A histidine on the helical face of a glutaredoxin domain-containing protein from Pentapetalae stands out in the site considered here, with three side chains of the starting nanobody gathered around it. All structures and binding effects described below are computed, and none has been measured.

Target sequence: MDTLRPLVDEKPVVIFSKNSTDPVSHSMKHLFISYGANPIVYELNELSNRQEVENALGTMGHVPSVPAIFIGGNFIGGANDVISLQVRGELAQRLIDARAIWVWNGDR

Starting nanobody, numbered sequentially along the chain: QVQLQESGGGLVQPGGSLRLSCAASGSSISGYIVGWYRQPPGKQREWVATILTTGTPFYADSVKGRFAISRDNAKNTVYLQMNDLKPEDTAVYYCNALGVDDDSWGQGTQVTVSS

Here is the predicted structure of the unmutated complex.
């Protein structure tokens, strides 16, 4: 986790992806954008510390560990975990709590 | 599990148009994020377009303004309208559906743009 901390704290939504061609990571990026978030995507094939990052992600119980998604510095899991939050109606609140999106109260 | 079948590929001249279909069975496509991907000859598969469950579309820069993705949940089908086709659009085109417990691919349909 020490290796991941600076990366996952840099933005409210962080996605680690295998590379720029990963279809699941593309779907996740677009889902977050549709909520108004601005996810940062770290492509493992382009990281200078790839091995350290992969090792750290592996300790979180995901094998294979990508895409690995963090919201508000907290590990959410993979794409299916994010979609599960969306289906339960919980994803928007997680994004609000992480200050990834802002909801204007004028539409209550 | 959703099963996907692409159709609509073929041979077309540069500047022509094709409409690809991604027909779903086994489940309603309405709960899925659907993407179109393509694999050019001798190259890696690349992202083309995505349509969210809400109907919001996203496009790769190389196809913006030429391709349009849409969904018709009543027909359980997602479409890719491809206009102003170029030789570099030649590829096998695949659709992918991503849901809560499901990550399904179609078999692919060949698009050939010959000059």
């Amino acid at each position: 986790m020490d290796t991941l901390r600076p990366l996952v704290d840099e933005k409210p939504v962080v996605i680690f992806s295998k590379n720029s061609t990963d279809p699941v990571s593309h779907s996740m990026k677009h889902l977050f954008i549709s909520y108004g978030a601005n996810p940062i995507v770290y492509e493992l094939n382009e990281l200078s510390n790839r091995q350290e990052v992969e090792n750290a992600l592996g300790t979180m119980g995901h094998v294979p560990s990508v895409p690995a998604i963090f919201i508000g510095g907290n590990f959410i899991g993979g794409a299916n975990d994010v979609i599960s939050l969306q289906v339960r109606g919980e994803l928007a609140q997680r994004l609000i709590d992480a200050r990834a999106i802002w909801v204007w109260n004028g539409d209550r | 599990q959703v099963q996907l079948q692409e159709s609509g590929g073929g041979l077309v001249q540069p500047g022509g148009s094709l409409r690809l279909s991604c027909a779903a069975s086994g489940s309603s496509i309405s709960g899925y994020i659907v993407g179109w991907y393509r694999q050019p000859p001798g190259k890696q598969r690349e992202w083309v377009a995505t349509i969210l469950t809400t109907g919001t579309p996203f496009y790769a820069d190389s196809v913006k303004g030429r391709f349009a993705i849409s969904r018709d949940n009543a027909k359980n089908t997602v479409y890719l309208q491809m206009n102003d086709l170029k030789p570099e659009d030649t590829a096998v085109y695949y659709c992918n559906a991503l849901g809560v417990d499901d990550d399904s691919w179609g078999q692919g349909t060949q698009v050939t743009v010959s000059s």

The histidine is target H30, which meets binder T50, L52 and F58 in CDR2, with framework W47 also lying against it. Framework Y37 and W105 cover target P23, while CDR3 reaches target N80, I83 and S84. Every mutation is in the binder and is made on the running best.

## Variant 1: T50R/D102E

Binder T50 in CDR2 hydrogen-bonds to target H30, and D102 in CDR3 grazes target N80. Mutating both is computed to be unfavorable, so the starting design stays. No reliable binding pose emerges. Arginine may be too long for the space beside H30, but the two effects cannot be separated.

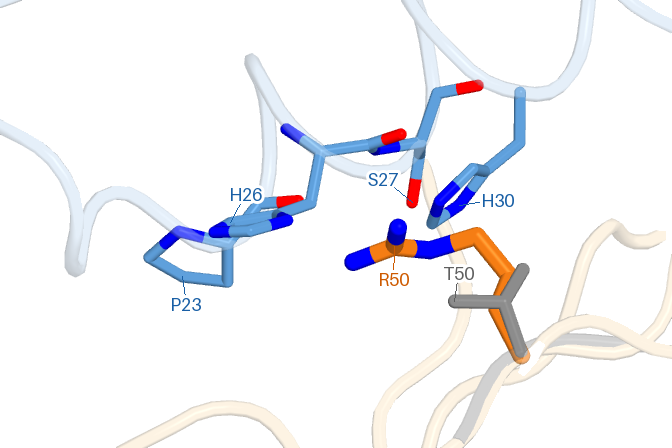
T50R, laid onto the earlier design's pose, with the old side chain in gray, the new one in orange and target P23, H26, S27 and H30 in blue. Dashes in these pictures mark polar contacts in a single prediction; some don't hold up in repeat predictions, and the text doesn't count them.

## Variant 2: T53D/G99N

T53 in CDR2 lies at the edge of target Q86, and G99 in CDR3 makes a backbone hydrogen bond to target N80. The pair comes out behind in the prediction and is dropped. The complex is too uncertain to assign contacts. Either the added charge or the loss of glycine's compactness could be responsible.

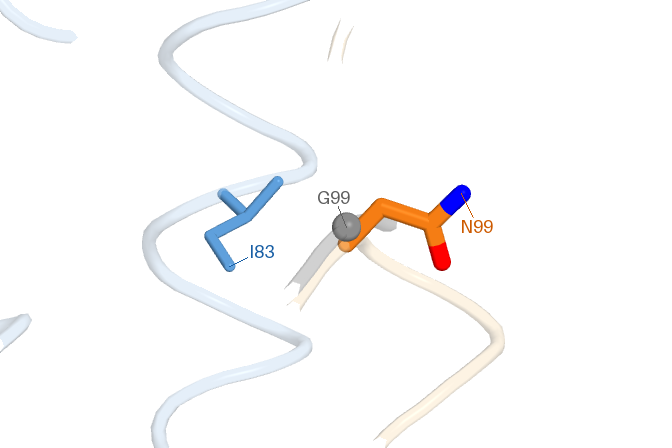
G99N beside target I83.

## Variant 3: L98Y/G99L

These mutations enlarge adjacent CDR3 residues: L98, which rests on target I83, and G99, whose backbone bonds to target N80. Predicted affinity falls, and the starting design remains the running best. No dependable pose is found, perhaps because the loop lacks room for the extra bulk.

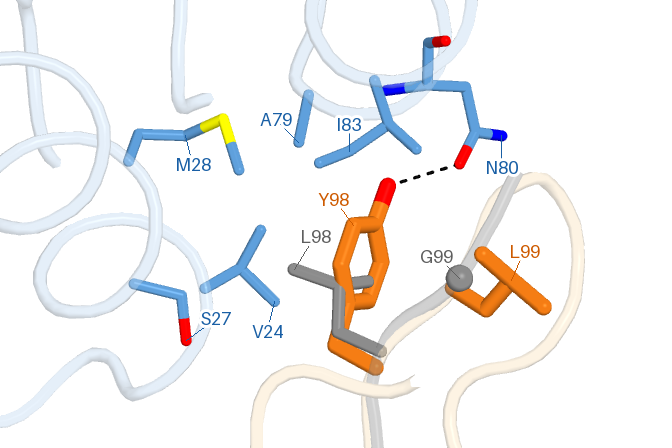
L98Y/G99L with target V24, S27, M28, A79, N80 and I83.

## Variant 4: T56R/D103N

T56 in CDR2 has no stable contact with the target, and D103 in CDR3 only brushes target V24. This variant is superior by the score and becomes the running best.

R56 now lies against target S34, while N103 still only brushes V24. Elsewhere, binder L98 gains contact with V24, and binder D101 forms backbone and side-chain hydrogen bonds to target N80 as G99 loses its own. Arginine's reach and the removal of a charge beside a nonpolar residue are both plausible contributors.

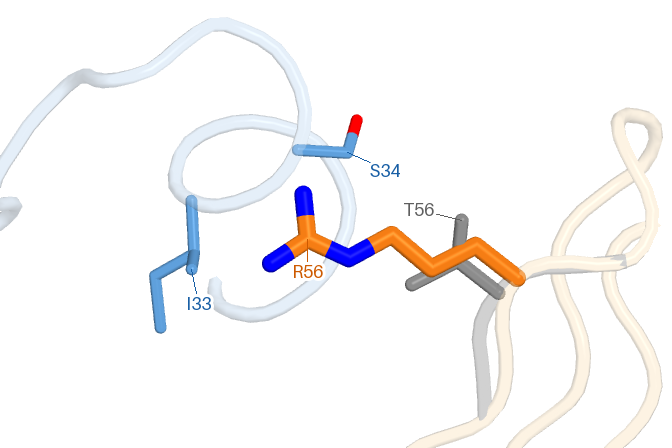
T56R near target I33 and S34.

## Variant 5: D101G

D101 in CDR3 holds target N80 through both its backbone and its side chain. Replacing it with glycine is predicted to be advantageous, and the mutation is kept. Only the backbone bond remains. The carboxylate's bond may not have repaid the cost of taking a charge out of water, or glycine may let the loop settle more easily.

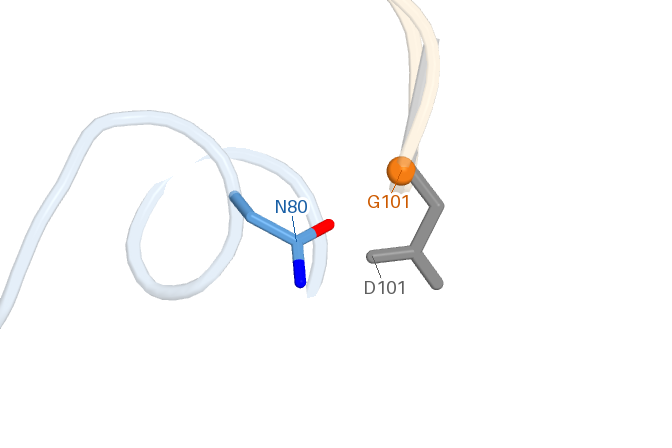
D101G next to target N80.

## Variant 6: I33H

The binder's I33, in CDR1, sits against target S27. With histidine here, predicted affinity falls sharply, and the mutation is discarded. The variant has no trustworthy pose. A polar, flat ring is probably a poor substitute for a branched hydrocarbon in a spot near target M28 and L31.

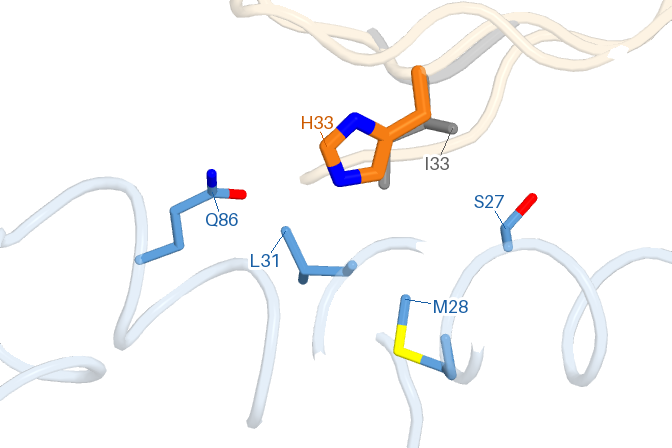
Binder I33H, laid onto the earlier design's pose, with target S27, M28, L31 and Q86.

## Variant 7: G99L/G101H

In the running best, binder G99 grazes target I83 and the G101 backbone bonds to target N80. Giving both glycines side chains is computed to be strongly unfavorable, so both stay. The prediction settles on no clear pose. Crowding or lost backbone freedom in CDR3 is a likely cause, though either position could account for it.

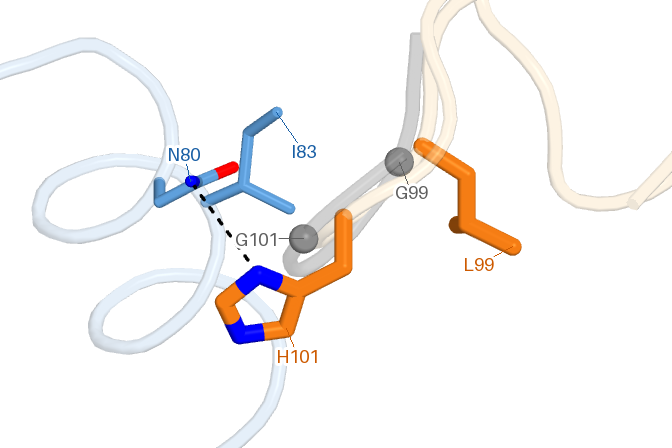
G99L/G101H near target N80 and I83.

## Variant 8: N103F

N103 in CDR3 makes only marginal contact with target V24. Phenylalanine comes out ahead in the prediction and is carried forward. Its ring packs against both target P23 and V24. These form a nonpolar patch, which a broad hydrophobic side chain probably covers better than a small amide can.

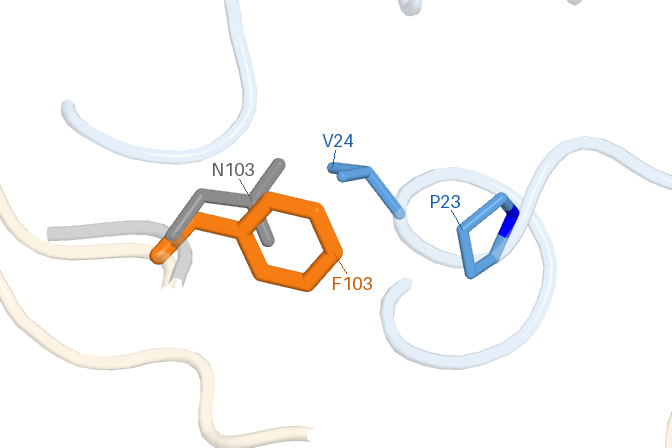
N103F with target P23 and V24.

## Variant 9: F103L

Leucine replaces the binder phenylalanine that covers target P23 and V24. The variant is far inferior by the score, and F103 is retained. L103 still meets V24 but no longer reaches P23. Hydrophobicity alone thus seems insufficient, and the size or flat shape of the ring probably matters.

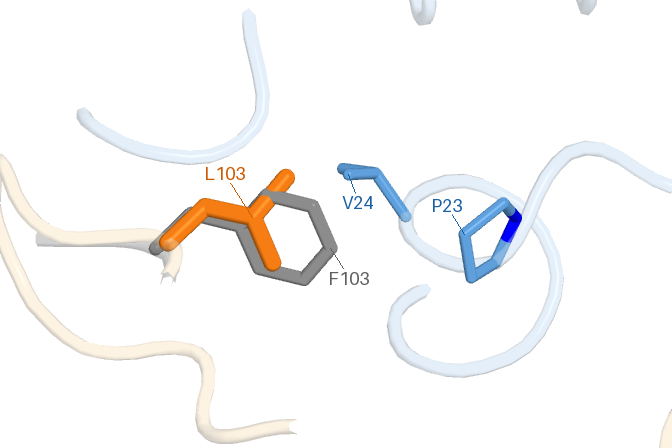
F103L with target P23 and V24.

## Variant 10: V100P/G101A

V100 in CDR3 lies on target I83, and the G101 backbone bonds to target N80. Predicted affinity rises with the two mutations, which both enter the running best.

P100 contacts target I83 and S84, while A101 only skims N80. The wider interface shifts too: binder I33 gains target L31 and I83, and binder T53 gains a hydrogen bond to target Q86. The bonds from binder Y37 to the target P23 backbone and from binder T50 to target H30 are lost. Both mutations restrict the backbone and may hold CDR3 in a suitable shape, but neither can be credited alone.

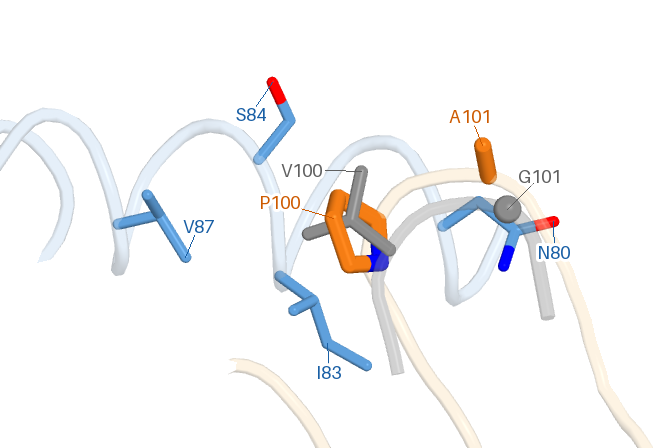
V100P/G101A with target N80, I83, S84 and V87.

## Variant 11: R56H/G99M

Binder R56 now packs against target S34 and hydrogen-bonds to its backbone, and the G99 backbone again bonds to target N80. The double mutation is predicted to be severely damaging and is set aside. No credible pose results. Histidine lacks arginine's reach, but this is also another variant that loses its pose with a side chain at position 99.

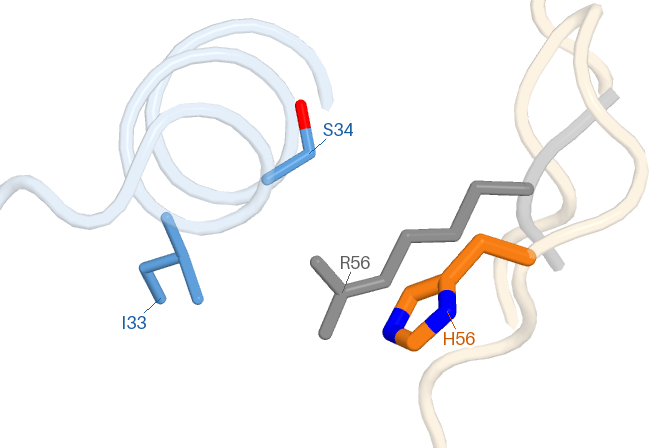
R56H near target I33 and S34.

## Variant 12: D102S/F103R

At this stage the backbone of binder D102 bonds to target N80, and F103 rests on target V24. The variant comes out far behind in the prediction, leaving the running best unchanged. Its contacts cannot be assigned reliably. A charged arginine seems ill suited to the nonpolar patch, although serine may contribute to the loss.

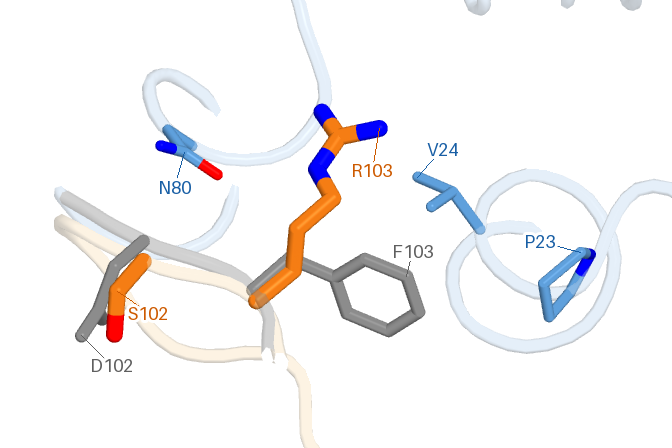
D102S/F103R with target P23, V24 and N80.

## Variant 13: F58M

F58 in CDR2 spans the target's H30 and I33. Methionine is inferior by the score and is not adopted. It keeps the contact with H30 but loses target I33, suggesting that a rigid ring bridges the two better than a flexible chain.

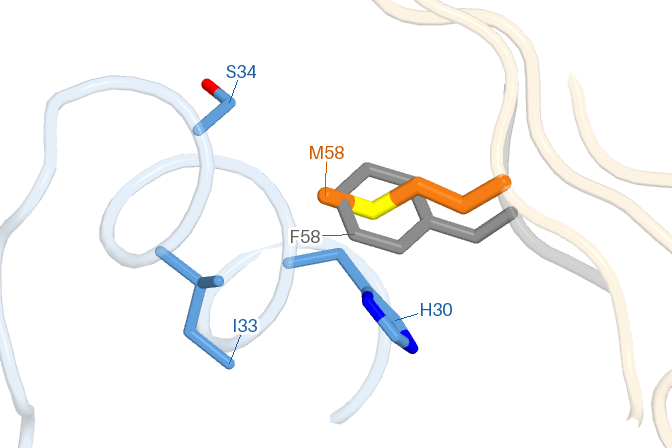
F58M with target H30, I33 and S34.

## Variant 14: T53A/N96L

T53 in CDR2 hydrogen-bonds to target Q86, and N96 in CDR3 is at the fringe of target P23. The pair is predicted to be tolerated, with essentially no change, and the running best stays as it is.

A53 has no lasting target contact, and L96 remains at the fringe of P23. Binder F103 loses its packing on target V24, while binder Y37 and T50 recover their bonds to the target's P23 backbone and H30. These gains and losses may offset one another, so the bond to Q86 appears replaceable.

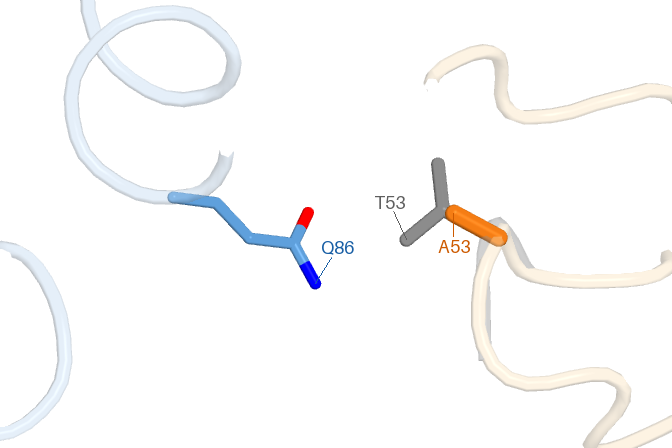
T53A beside target Q86.

## Variant 15: G99L

Here binder G99, with its backbone bond to target N80, is mutated on its own. The change is computed to be highly unfavorable and is rejected. Once more there is no reliable pose. Leucine alone is enough to cause this, and every variant replacing G99 has behaved similarly. The position probably lacks room for a sizable side chain or needs a backbone geometry that suits glycine.

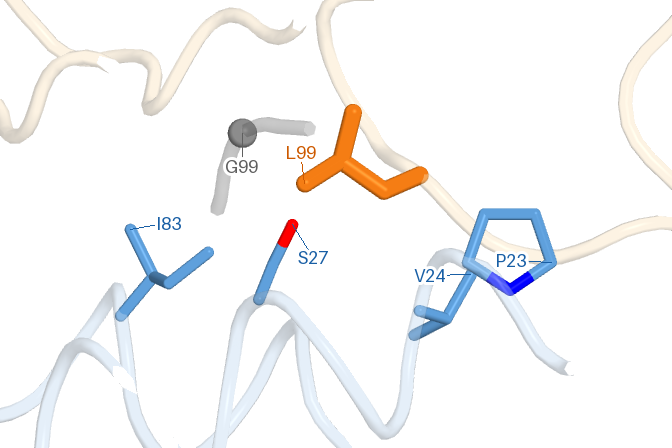
G99L, laid onto the earlier design's pose, with target P23, V24, S27 and I83.

## Variant 16: A101D/F103L

Binder A101 skims target N80, and F103 packs against target V24. Predicted affinity falls steeply, and neither mutation is kept.

D101 makes no hydrogen bond to N80 this time, and L103 has only slight contact with V24. Binder L98 also loses its packing on V24 and binder T53 its bond to target Q86, although binder Y37 regains the target P23 backbone. The result agrees with the earlier single mutations, which favored glycine over aspartate at 101 and phenylalanine over leucine at 103.

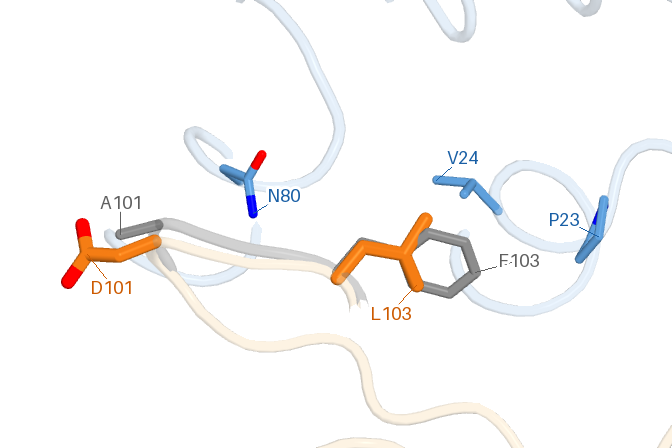
A101D/F103L with target P23, V24 and N80.

## Variant 17: D102Y

D102 in CDR3 bonds to target N80 through its backbone. Tyrosine comes out behind in the prediction, so aspartate stays. Y102 keeps no persistent contact with the target. Because the lost bond belongs to the backbone, the bulky side chain probably acts indirectly, by altering the loop's shape.

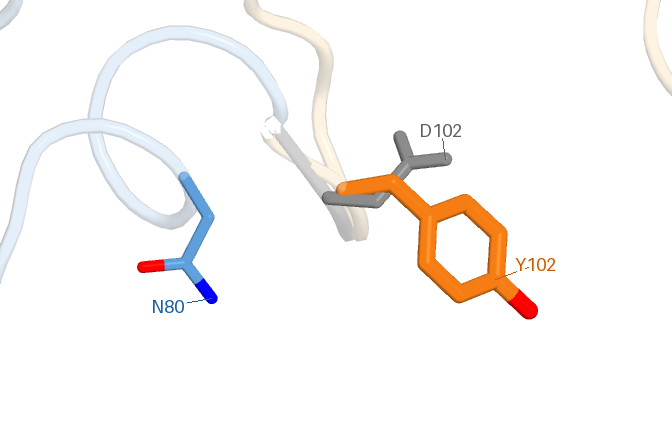
D102Y near target N80.

## The final design

The best design overall is variant 10, which differs from the start by T56R/V100P/D101A/D103F. It is far superior to the starting nanobody by the score, and its interface is predicted with confidence.

Final sequence: QVQLQESGGGLVQPGGSLRLSCAASGSSISGYIVGWYRQPPGKQREWVATILTTGRPFYADSVKGRFAISRDNAKNTVYLQMNDLKPEDTAVYYCNALGPADFSWGQGTQVTVSS

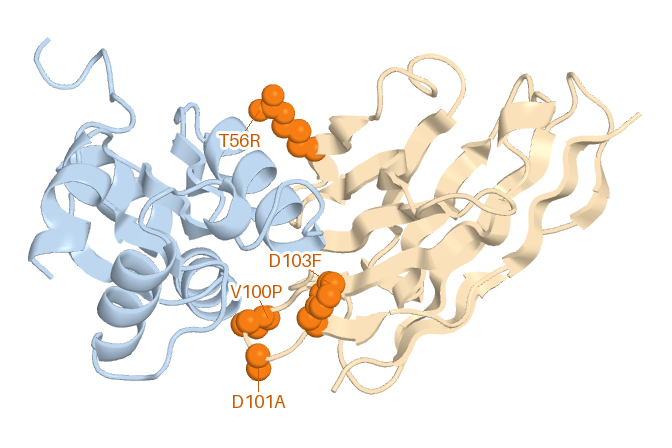
The whole final complex, with the target in pale blue, the binder in pale orange and the side chains that differ from the start as orange spheres.

## What the predictions favor

The predictions favor nonpolar, often aromatic, cover across much of this helical site. Around the target's H26, H30, L31 and I33, it comes from binder W47, L52 and F58, with the ring at 58 preferred to methionine. Binder I33 packs against target L31 and I83 and fares much better than histidine. Target P23 and V24 are covered by binder Y37, W105, L98 and F103, and phenylalanine at 103 is preferred to asparagine or leucine. Binder Y37, W47, L52 and W105 were never varied, so their roles are inferred from contacts alone.

Near target N80, I83 and S84, the predictions favor a compact CDR3 that hydrogen-bonds through its backbone. In the best design, L98 and P100 supply the packing, G99 and D102 bond to N80, and position 101 is small and uncharged. At the rim, binder R56 reaches target S34, though its benefit was never isolated, and the bond from binder T53 to target Q86 seems optional.

The changes to avoid, by these predictions, are a sizable side chain at binder position 99, histidine at 33, aspartate at 101, tyrosine at 102 and loss of the aromatic rings at 58 and 103.